User: How can a small protein grip a surface that mixes greasy patches, charged side chains and an exposed strand edge? The target is an actinomycete GAF domain-containing protein, and the binder has 65 residues.

Target: MNSEALNETVLKNARPEVDEWLAEFVERNGGFVGSVHLSEPAEEGEIVLVASYNLPVSVRNGTAIIPIGKGIAGTAARRREAVAISDFQSDTTGVAVPGGRAAGSKGSLTLPVFAPDDDTKLIAVVGLGFPEHRDFTPEEITKYSTDATTLLTIA

Starting binder: MKYKVIKINENPTLEEAVEELKKTPEGRALLEEFKDKSDEELKFGIRVFLMFFGDDIFKFEIEEQ

Co-folded model of the target and the binder:
């Protein structure tokens, strides 16, 4: 199989207008990567990838369909809560530990978006990744979550 | 809005992360995509991968607010 080719599911579900919104969302918030999964075009109990920003092909293919309850995004959907991932800064002097932060150690947010008239109706799950370490405050998570709801303004 | 924080308390080396990625089809696909890339490019790919699959690969501490 050509591992660098987008699979048919990703191509079928892609929405260019959501890609445009997502690129602006990621850039205005100082992000590096992003994703949008929608619930409405998906089968019941799933969300589907419709937009991405700087995601590797293998990640787009691997998250084309996410069962609710599975993985970071599927769990955020099921539990109806944002998820913040933050790396551990182990150096008490504030100096980064060389070599100990080779992989997977940066900040990211997974932000569920609900219908404005029904906070039990999931519309989307928005992913936002940052290029540097982040410790997210509750105020920041609220800010990013509120900004993510502007997805609802595109027709 | 309710939220939770996942803190990564064990920060693998690149070699350790690669070994964990080999254990799943999704991880192997990432490694194949990045096989001819620099270590820094591979680290980027792994970082993005963990946004979606991290709770299956690395041990996390979970803090709820």
């Amino acid at each position: 199989m050509n591992s660098e080719a987008l699979n048919e599911t990703v191509l079928k579900n892609a929405r260019p207008e959501v890609d445009e919104w997502l690129a602006e969302f990621v850039e205005r918030n100082g992000g590096f990567v992003g994703s949008v999964h929608l619930s409405e075009p998906a089968e019941e109990g799933e969300i589907v990838l419709v937009a991405s920003y700087n995601l590797p092909v293998s990640v787009r293919n691997g998250t084309a369909i996410i069962p609710i309850g599975k993985g970071i995004a599927g769990t955020a959907a099921r539990r109806r809560e944002a998820v913040a991932i933050s790396d551990f800064q182990s150096d008490t002097t504030g100096v980064a530990v060389p070599g100990g932060r080779a992989a997977g150690s940066k900040g990211s947010l997974t932000l569920p978006v609900f219908a404005p008239d029904d906070d039990t109706k999931l519309i989307a799950v928005v992913g936002l990744g940052f290029p540097e370490h982040r410790d997210f405050t509750p105020e920041e998570i609220t800010k990013y979550s509120t900004d993510a709801t502007t997805l609802l303004t595109i027709a | 809005m309710k939220y939770k924080v996942i803190k990564i308390n064990e920060n693998p080396t690149l070699e350790e992360a690669v070994e964990e990625l080999k254990k799943t089809p999704e991880g192997r696909a990432l490694l194949e995509e990045f096989k001819d890339k620099s270590d820094e490019e591979l680290k980027f790919g792994i970082r993005v991968f963990l946004m979606f699959f991290g709770d299956d690969i690395f041990k996390f501490e979970i803090e709820e607010q």

Reply: It has to match each patch in shape and chemistry. Every structure and every effect on binding here comes from computation, not experiment. Mutated residues are the binder's, and the partners they touch are the target's. Each mutant is built on the incumbent, the best design so far.

User: Take aspartate in place of Asn11, arginine in place of Glu33, isoleucine in place of Phe44 and proline in place of Glu64. The originals meet Arg101, Ser58, Phe32 and Arg79, respectively. Is affinity gained or lost?

Reply: A large loss is predicted. No reliable pose emerges, so contacts cannot explain it.

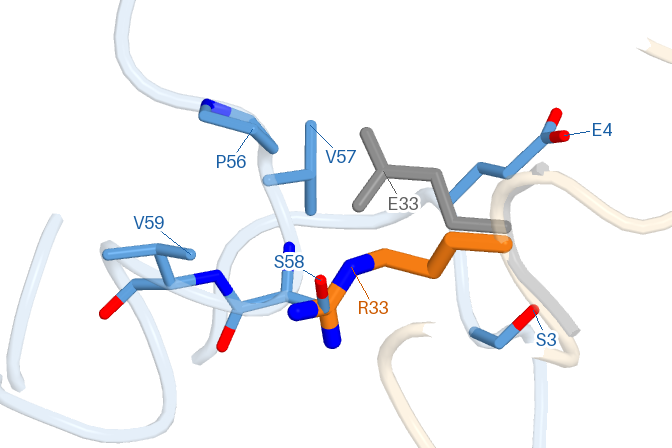
Arginine in place of Glu33, laid onto the earlier pose near target Pro56 to Val59, with the old side chain gray, the new orange and target residues blue. Throughout, dashed lines are the polar contacts of just the one model drawn; only those that persist from model to model count as bonds in the text.

User: Would tyrosine in place of Pro12, serine in place of Ala17, glutamate in place of Phe44 and methionine in place of Leu50 loosen the hold? The first two graze Ala103; on helix 3, Phe44 covers Phe32 and Val33, and Leu50 meets Gly104.

Reply: No, the modelled hold is about unchanged. Glu44 only brushes Phe32, while binder Val48 now reaches it, perhaps compensating.

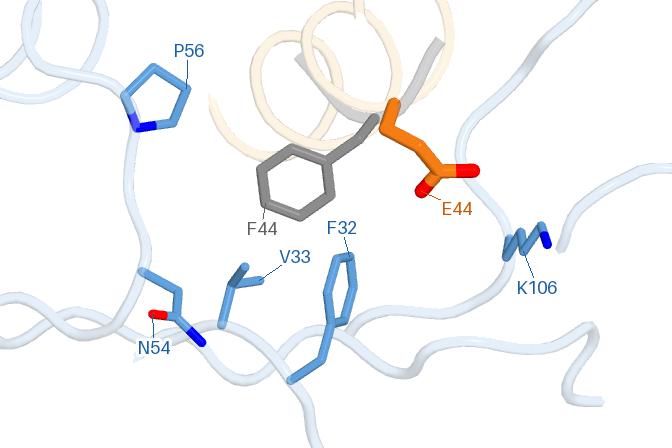
Glutamate in place of Phe44, near target Phe32 and Val33.

User: Try tyrosine in place of Lys43, glutamine in place of Arg47, leucine in place of Met51 and tyrosine in place of Phe52, all on helix 3. Lys43 meets Ala102, Arg47 Lys106, Met51 the sheet around Gly127, and Phe52 Ser35, Leu55, Val59 and Thr63. How does binding compare?

Reply: It is predicted to be worse. Tyr52 hydrogen-bonds to Ser35, but Leu51 retains only Ser108. Branched leucine may lack methionine's reach.

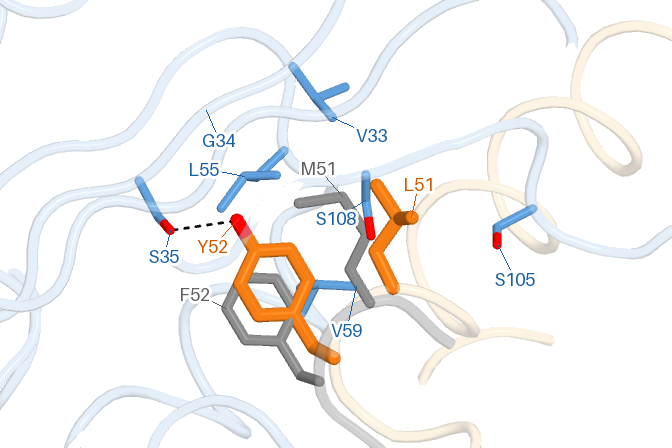
Tyrosine in place of Phe52 and leucine in place of Met51, near target Ser35 and Ser108.

User: Would isoleucine in place of Lys7, phenylalanine in place of Met51, tryptophan in place of Phe52 and asparagine in place of Gly54 improve on the incumbent? Lys7 pairs with Asp135, Gly54 grazes Ile72, and the others fill the patches just described.

Reply: No, a major setback is expected. Both larger rings make contact, but the Asp135 salt bridge and position 52's backbone bond to Ile72 vanish. Bulk may displace the helix.

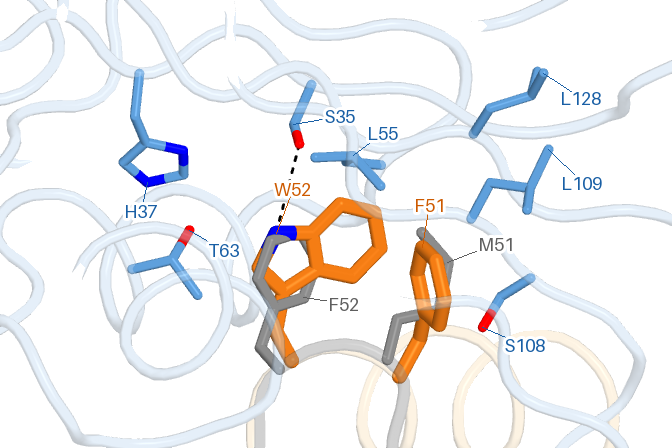
Tryptophan in place of Phe52 and phenylalanine in place of Met51, near target Ser35 and Leu128.

User: Explain the effect of threonine in place of Asn11, tyrosine in place of Glu32, leucine in place of Phe44 and methionine in place of Phe52. The originals touch Arg101, Ser3 (faintly), Phe32 and the Leu55 pocket.

Reply: They severely impair predicted binding. Met52 keeps Val59 and Thr63 but misses Ser35 and Leu55, suggesting that a flexible chain replaces the ring poorly.

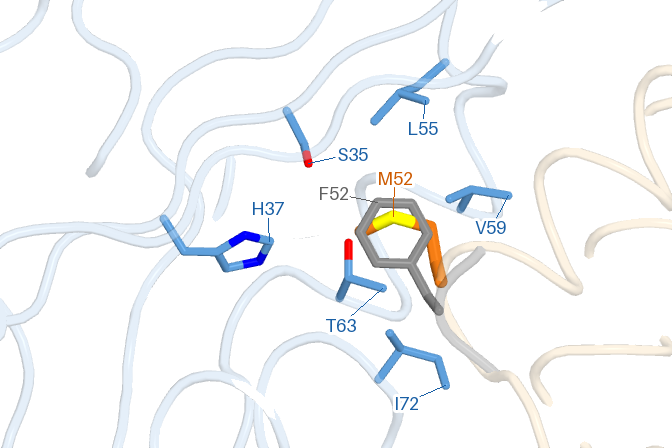
Methionine in place of Phe52, near target Leu55, Val59 and Thr63.

User: Assess isoleucine in place of Met1, valine in place of Lys2, tyrosine in place of Glu32 and asparagine in place of Phe52. The originals meet Phe114, Glu81, Ser3 and that same pocket.

Reply: Affinity is likely to fall sharply. Small, polar Asn52 probably underfills the pocket, and Val2 loses a backbone bond to Ala82.

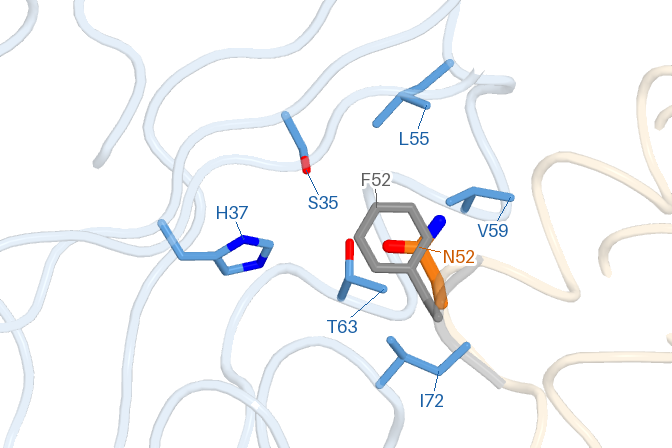
Asparagine in place of Phe52, near target Ser35, Leu55 and Val59.

User: Would valine in place of Tyr3, arginine in place of Asn11, aspartate in place of Arg47 and phenylalanine in place of Met51 weaken the grip? Tyr3, on strand 1, covers Ala82, Pro138 and Ile141; the others meet Arg101, Lys106 and the sheet.

Reply: Yes, the computed grip loosens. Arg11 and Asp47 form salt bridges with Asp87 and Lys106, but Val3 keeps only Ile141 and Phe51 misses Leu128. Lost packing may outweigh the charge pairs.

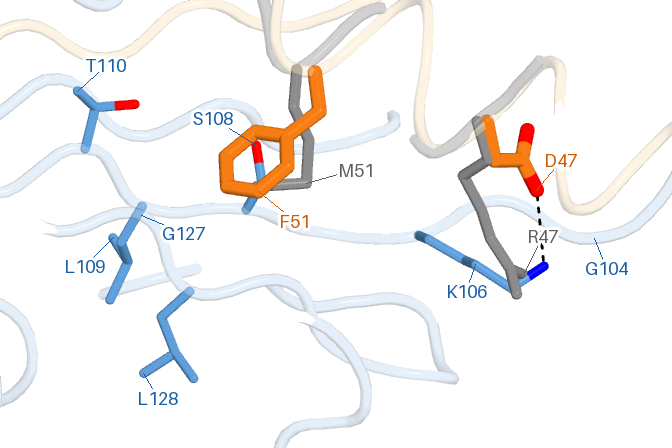
Phenylalanine in place of Met51 and aspartate in place of Arg47, near target Gly127 and Lys106.

User: How does binding compare with isoleucine in place of Glu33, tyrosine in place of Leu50 and leucine in place of Phe52? Glu33 hydrogen-bonds to Val57 and Ser58, Leu50 meets Gly104, and Phe52 fills its pocket.

Reply: It is predicted to be far worse. Without a dependable pose, the cause stays open.

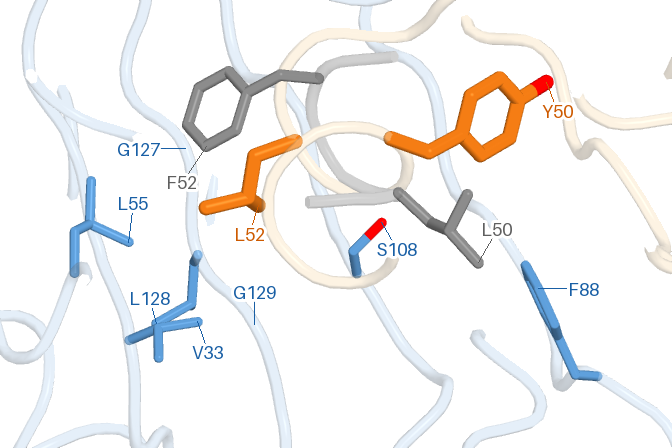
Leucine in place of Phe52 and tyrosine in place of Leu50, with target Leu55, Phe88 and Ser108.

User: Would isoleucine in place of Lys4, tyrosine in place of Phe34 and proline in place of Gly54 be an upgrade? Lys4, on strand 1, lies against Glu81 and Val83 near Arg79; Phe34 touches Pro56, and Gly54 grazes Ile72.

Reply: Yes, a predicted improvement, and all three carry forward. Ile4 packs against Arg79, probably relieving charge repulsion. Tyr34 keeps Pro56, and Pro54 settles on Ile72, perhaps stiffening its loop.

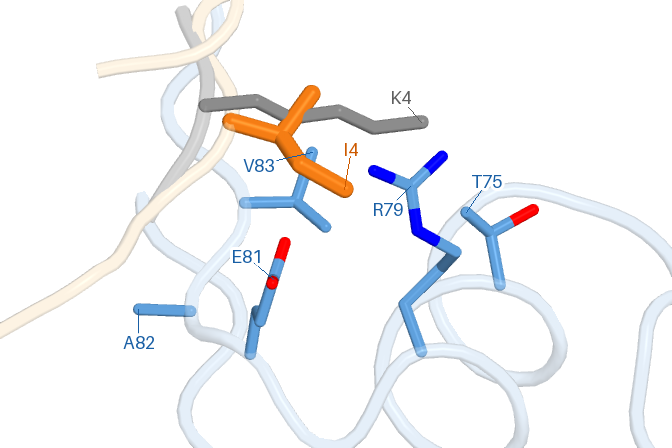
Isoleucine in place of Lys4, near target Arg79, Glu81 and Val83.

User: What about proline in place of Ile8, leucine in place of Asn9, glutamate in place of Lys43 and leucine in place of Phe58? Ile8 bonds to Ser86's backbone, Asn9 grazes Phe88, Lys43 bonds to Gly99 and Arg101, and Phe58 has no lasting partner.

Reply: They enhance modelled binding, making this the incumbent. Pro8 rests on Ser86 without the backbone bond, and the others make little or no contact. Binder Ile6 gains a bond to Ser86, but contacts hardly explain the gain.

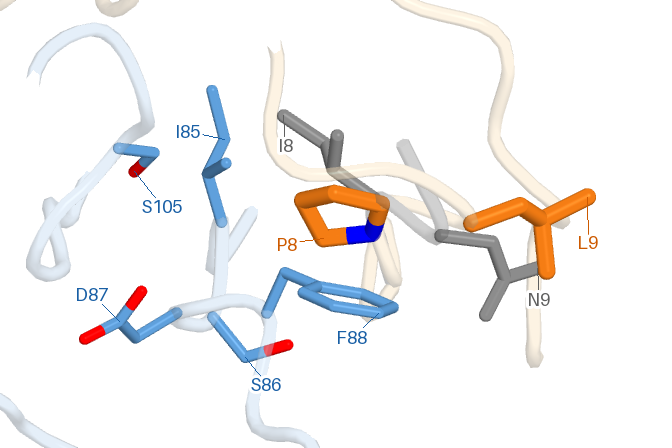
Proline in place of Ile8 and leucine in place of Asn9, near target Ser86 and Phe88.

User: Assess asparagine in place of Lys7, tryptophan in place of Pro12, leucine in place of Thr13 and arginine in place of Glu33. Lys7 now grazes Ser86, the next two meet Ala103, and Glu33, on helix 2, bonds to Val57 and Ser58.

Reply: A steep loss is likely. Arg33 pairs with Glu4 but abandons those bonds. Glutamate probably caps the start of the target's helix by accepting backbone hydrogen bonds, which arginine's side chain cannot.

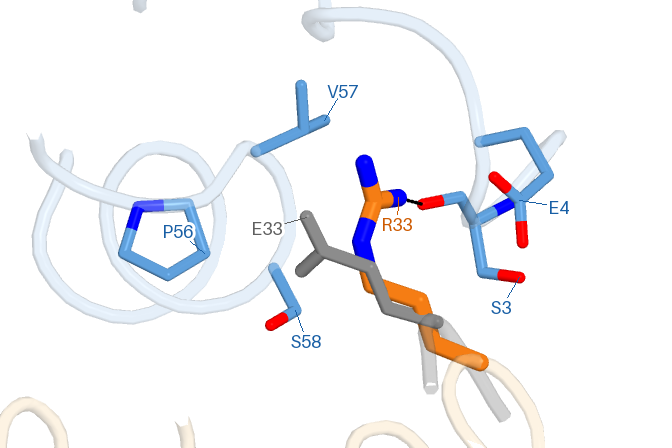
Arginine in place of Glu33, near target Glu4, Val57 and Ser58.

User: Would tryptophan in place of Ile4, methionine in place of Glu10, tyrosine in place of Thr13 and tryptophan in place of Glu43 loosen the hold? Ile4 packs against Arg79, Glu81 and Val83; the others skim Phe88, Arg101 and Ala102.

Reply: Yes, the predicted hold loosens greatly. Trp4 bonds to Glu81 but leaves Val83, and Trp43 reaches Ala103 as binder Ile46 loses it. The rings may crowd out better packing.

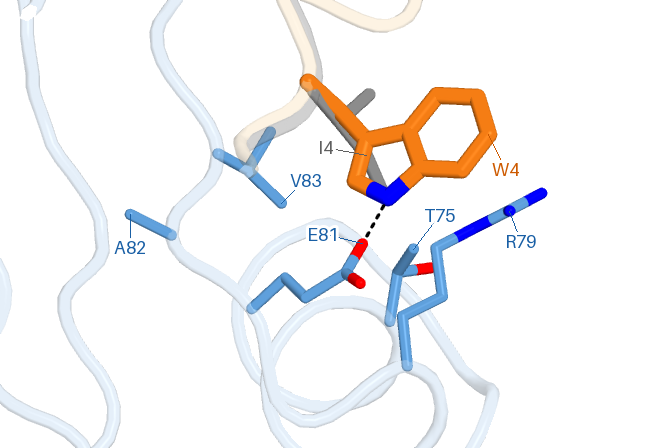
Tryptophan in place of Ile4, near target Glu81 and Val83.

User: How does the binder fare with leucine in place of Met1, glutamate in place of Asn11, serine in place of Arg47 and leucine in place of Phe49? The originals now touch Ile141, Phe88, Lys106 and, lightly, Val59.

Reply: It binds better in the model and becomes the incumbent. Leu1 reaches Pro138, Glu11 hydrogen-bonds to His133 from its loop, and Leu49 packs against Val59. Ser47 makes little contact but removes a positive charge beside Lys106. Any of these could contribute.

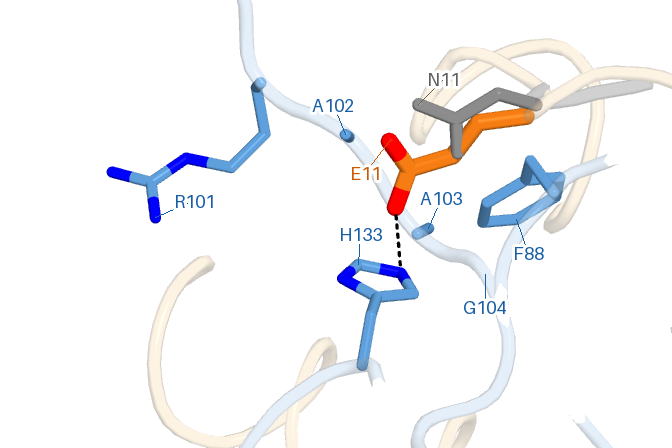
Glutamate in place of Asn11, near target Phe88, Ala102 and His133.

User: Would arginine in place of Ile4, asparagine in place of Leu9, lysine in place of Glu43 and arginine in place of Ser47 be an advance? Ile4 meets Arg79 and Val83, Leu9 skims Phe88, Glu43 now pairs with Arg101, and Ser47 grazes Lys106.

Reply: No, a large predicted setback. Arg4 pairs with Glu81 but sits near Arg79, and Lys43 forfeits the Arg101 salt bridge. Added positive charge probably suits these cationic patches poorly.

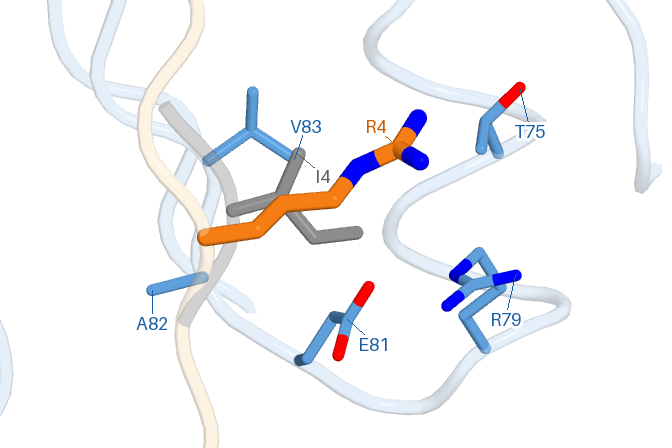
Arginine in place of Ile4, near target Arg79 and Glu81.

User: Explain the effect of isoleucine in place of Tyr3, isoleucine in place of Leu9 and tyrosine in place of Phe53. Tyr3 covers Ala82, Pro138 and Ile141, Leu9 skims Phe88, and loop residue Phe53 lies on Thr63, Lys70 and Gly71.

Reply: They impair computed binding. Tyr53 adds a bond to Gly62, but Ile3 loses Ala82 and binder Leu1 leaves Pro138. As with valine, position 3 may miss its ring.

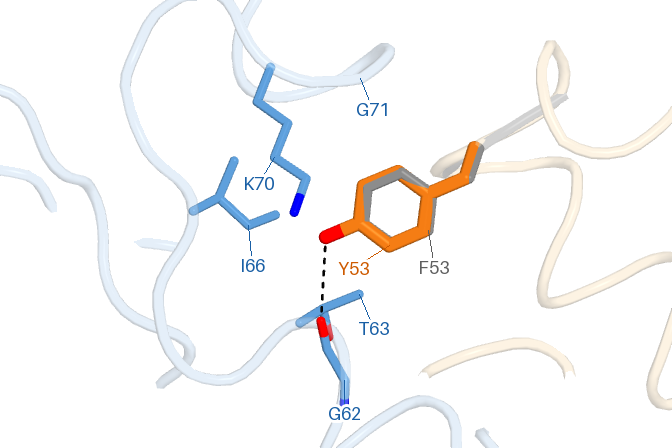
Tyrosine in place of Phe53, near target Gly62, Thr63 and Lys70.

User: Assess phenylalanine in place of Val5, arginine in place of Ile6, lysine in place of Glu11 and tryptophan in place of Phe53. Val5 grazes Ala84, Ile6 packs among Ile72, Val83 and Ile85, Glu11 bonds to His133, and Phe53 covers Thr63.

Reply: Expected affinity drops heavily, although Phe5 reaches Phe136 and Trp53 reaches Ile66. Arg6 puts charge into a greasy patch and Lys11 loses His133, both plausible costs.

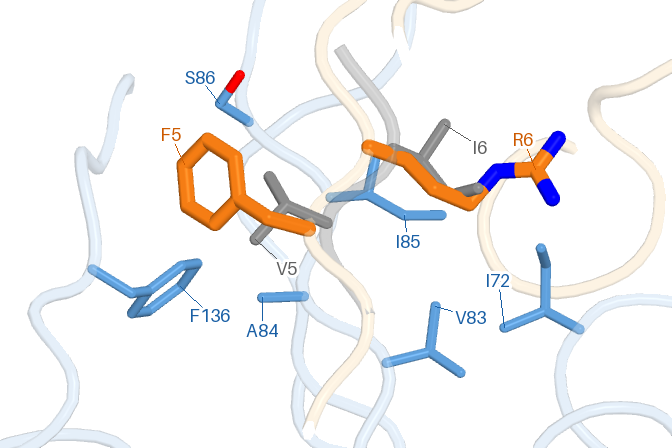
Arginine in place of Ile6 and phenylalanine in place of Val5, near target Val83, Ile85 and Phe136.

User: Would tyrosine in place of Phe44, asparagine in place of Pro54, arginine in place of Glu61 and isoleucine in place of Glu64 weaken the grip? Phe44 covers Phe32, Val33 and Pro56, and Pro54 meets Ile72; on strand 2, Glu61 bonds to Gln89 and Glu64 pairs with Arg79.

Reply: Yes, the modelled grip weakens. Asn54 trades Ile72 for a bond to Ser105, and the other three only brush their partners, so the cost is probably shared.

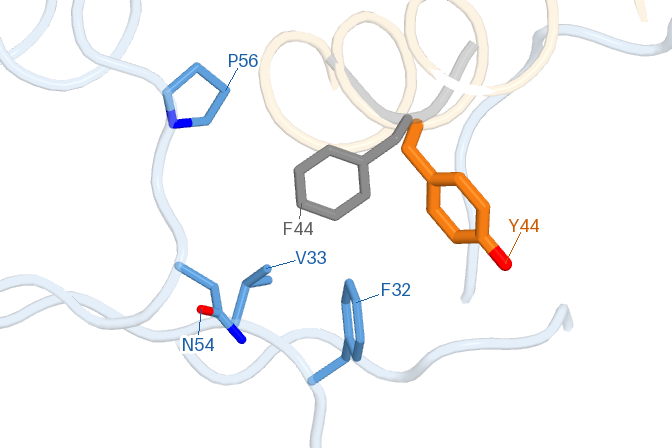
Tyrosine in place of Phe44, near target Phe32, Val33 and Pro56.

User: Which design comes out best, and what does this target want?

Reply: The incumbent that introduced Glu11, with a confidently modelled interface and far better predicted binding than the start.

Final binder: LKYIVIKPLEEPTLEEAVEELKKTPEGRALLEEYKDKSDEELEFGISVLLMFFPDDILKFEIEEQ

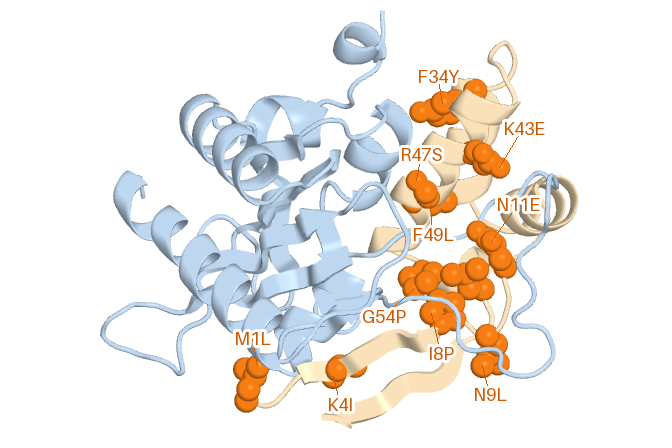
The final complex, with the target pale blue, the binder pale orange and side chains changed from the start as orange spheres.

Mutations always came in groups, so single-position lessons are inferences. The predictions favor a binder strand paired with target Ala82 to Ser86, carrying aromatic Tyr3 and hydrophobic Ile4 and Ile6. They also favor slender Met51 against the target's sheet, Phe52 in the Leu55 pocket and Pro54 on Ile72. Every mutant replacing Met51 or Phe52 fared worse, whereas Phe44 seems more negotiable.

Around this core, they favor binder glutamates: Glu33 at Val57 and Ser58, Glu11 at His133, Glu43 at Arg101 and Glu64 at Arg79. They disfavor positive charge facing target Arg79, Arg101 or Lys106, oversized rings at binder positions 4 and 52, and new polar contacts bought at the expense of packing.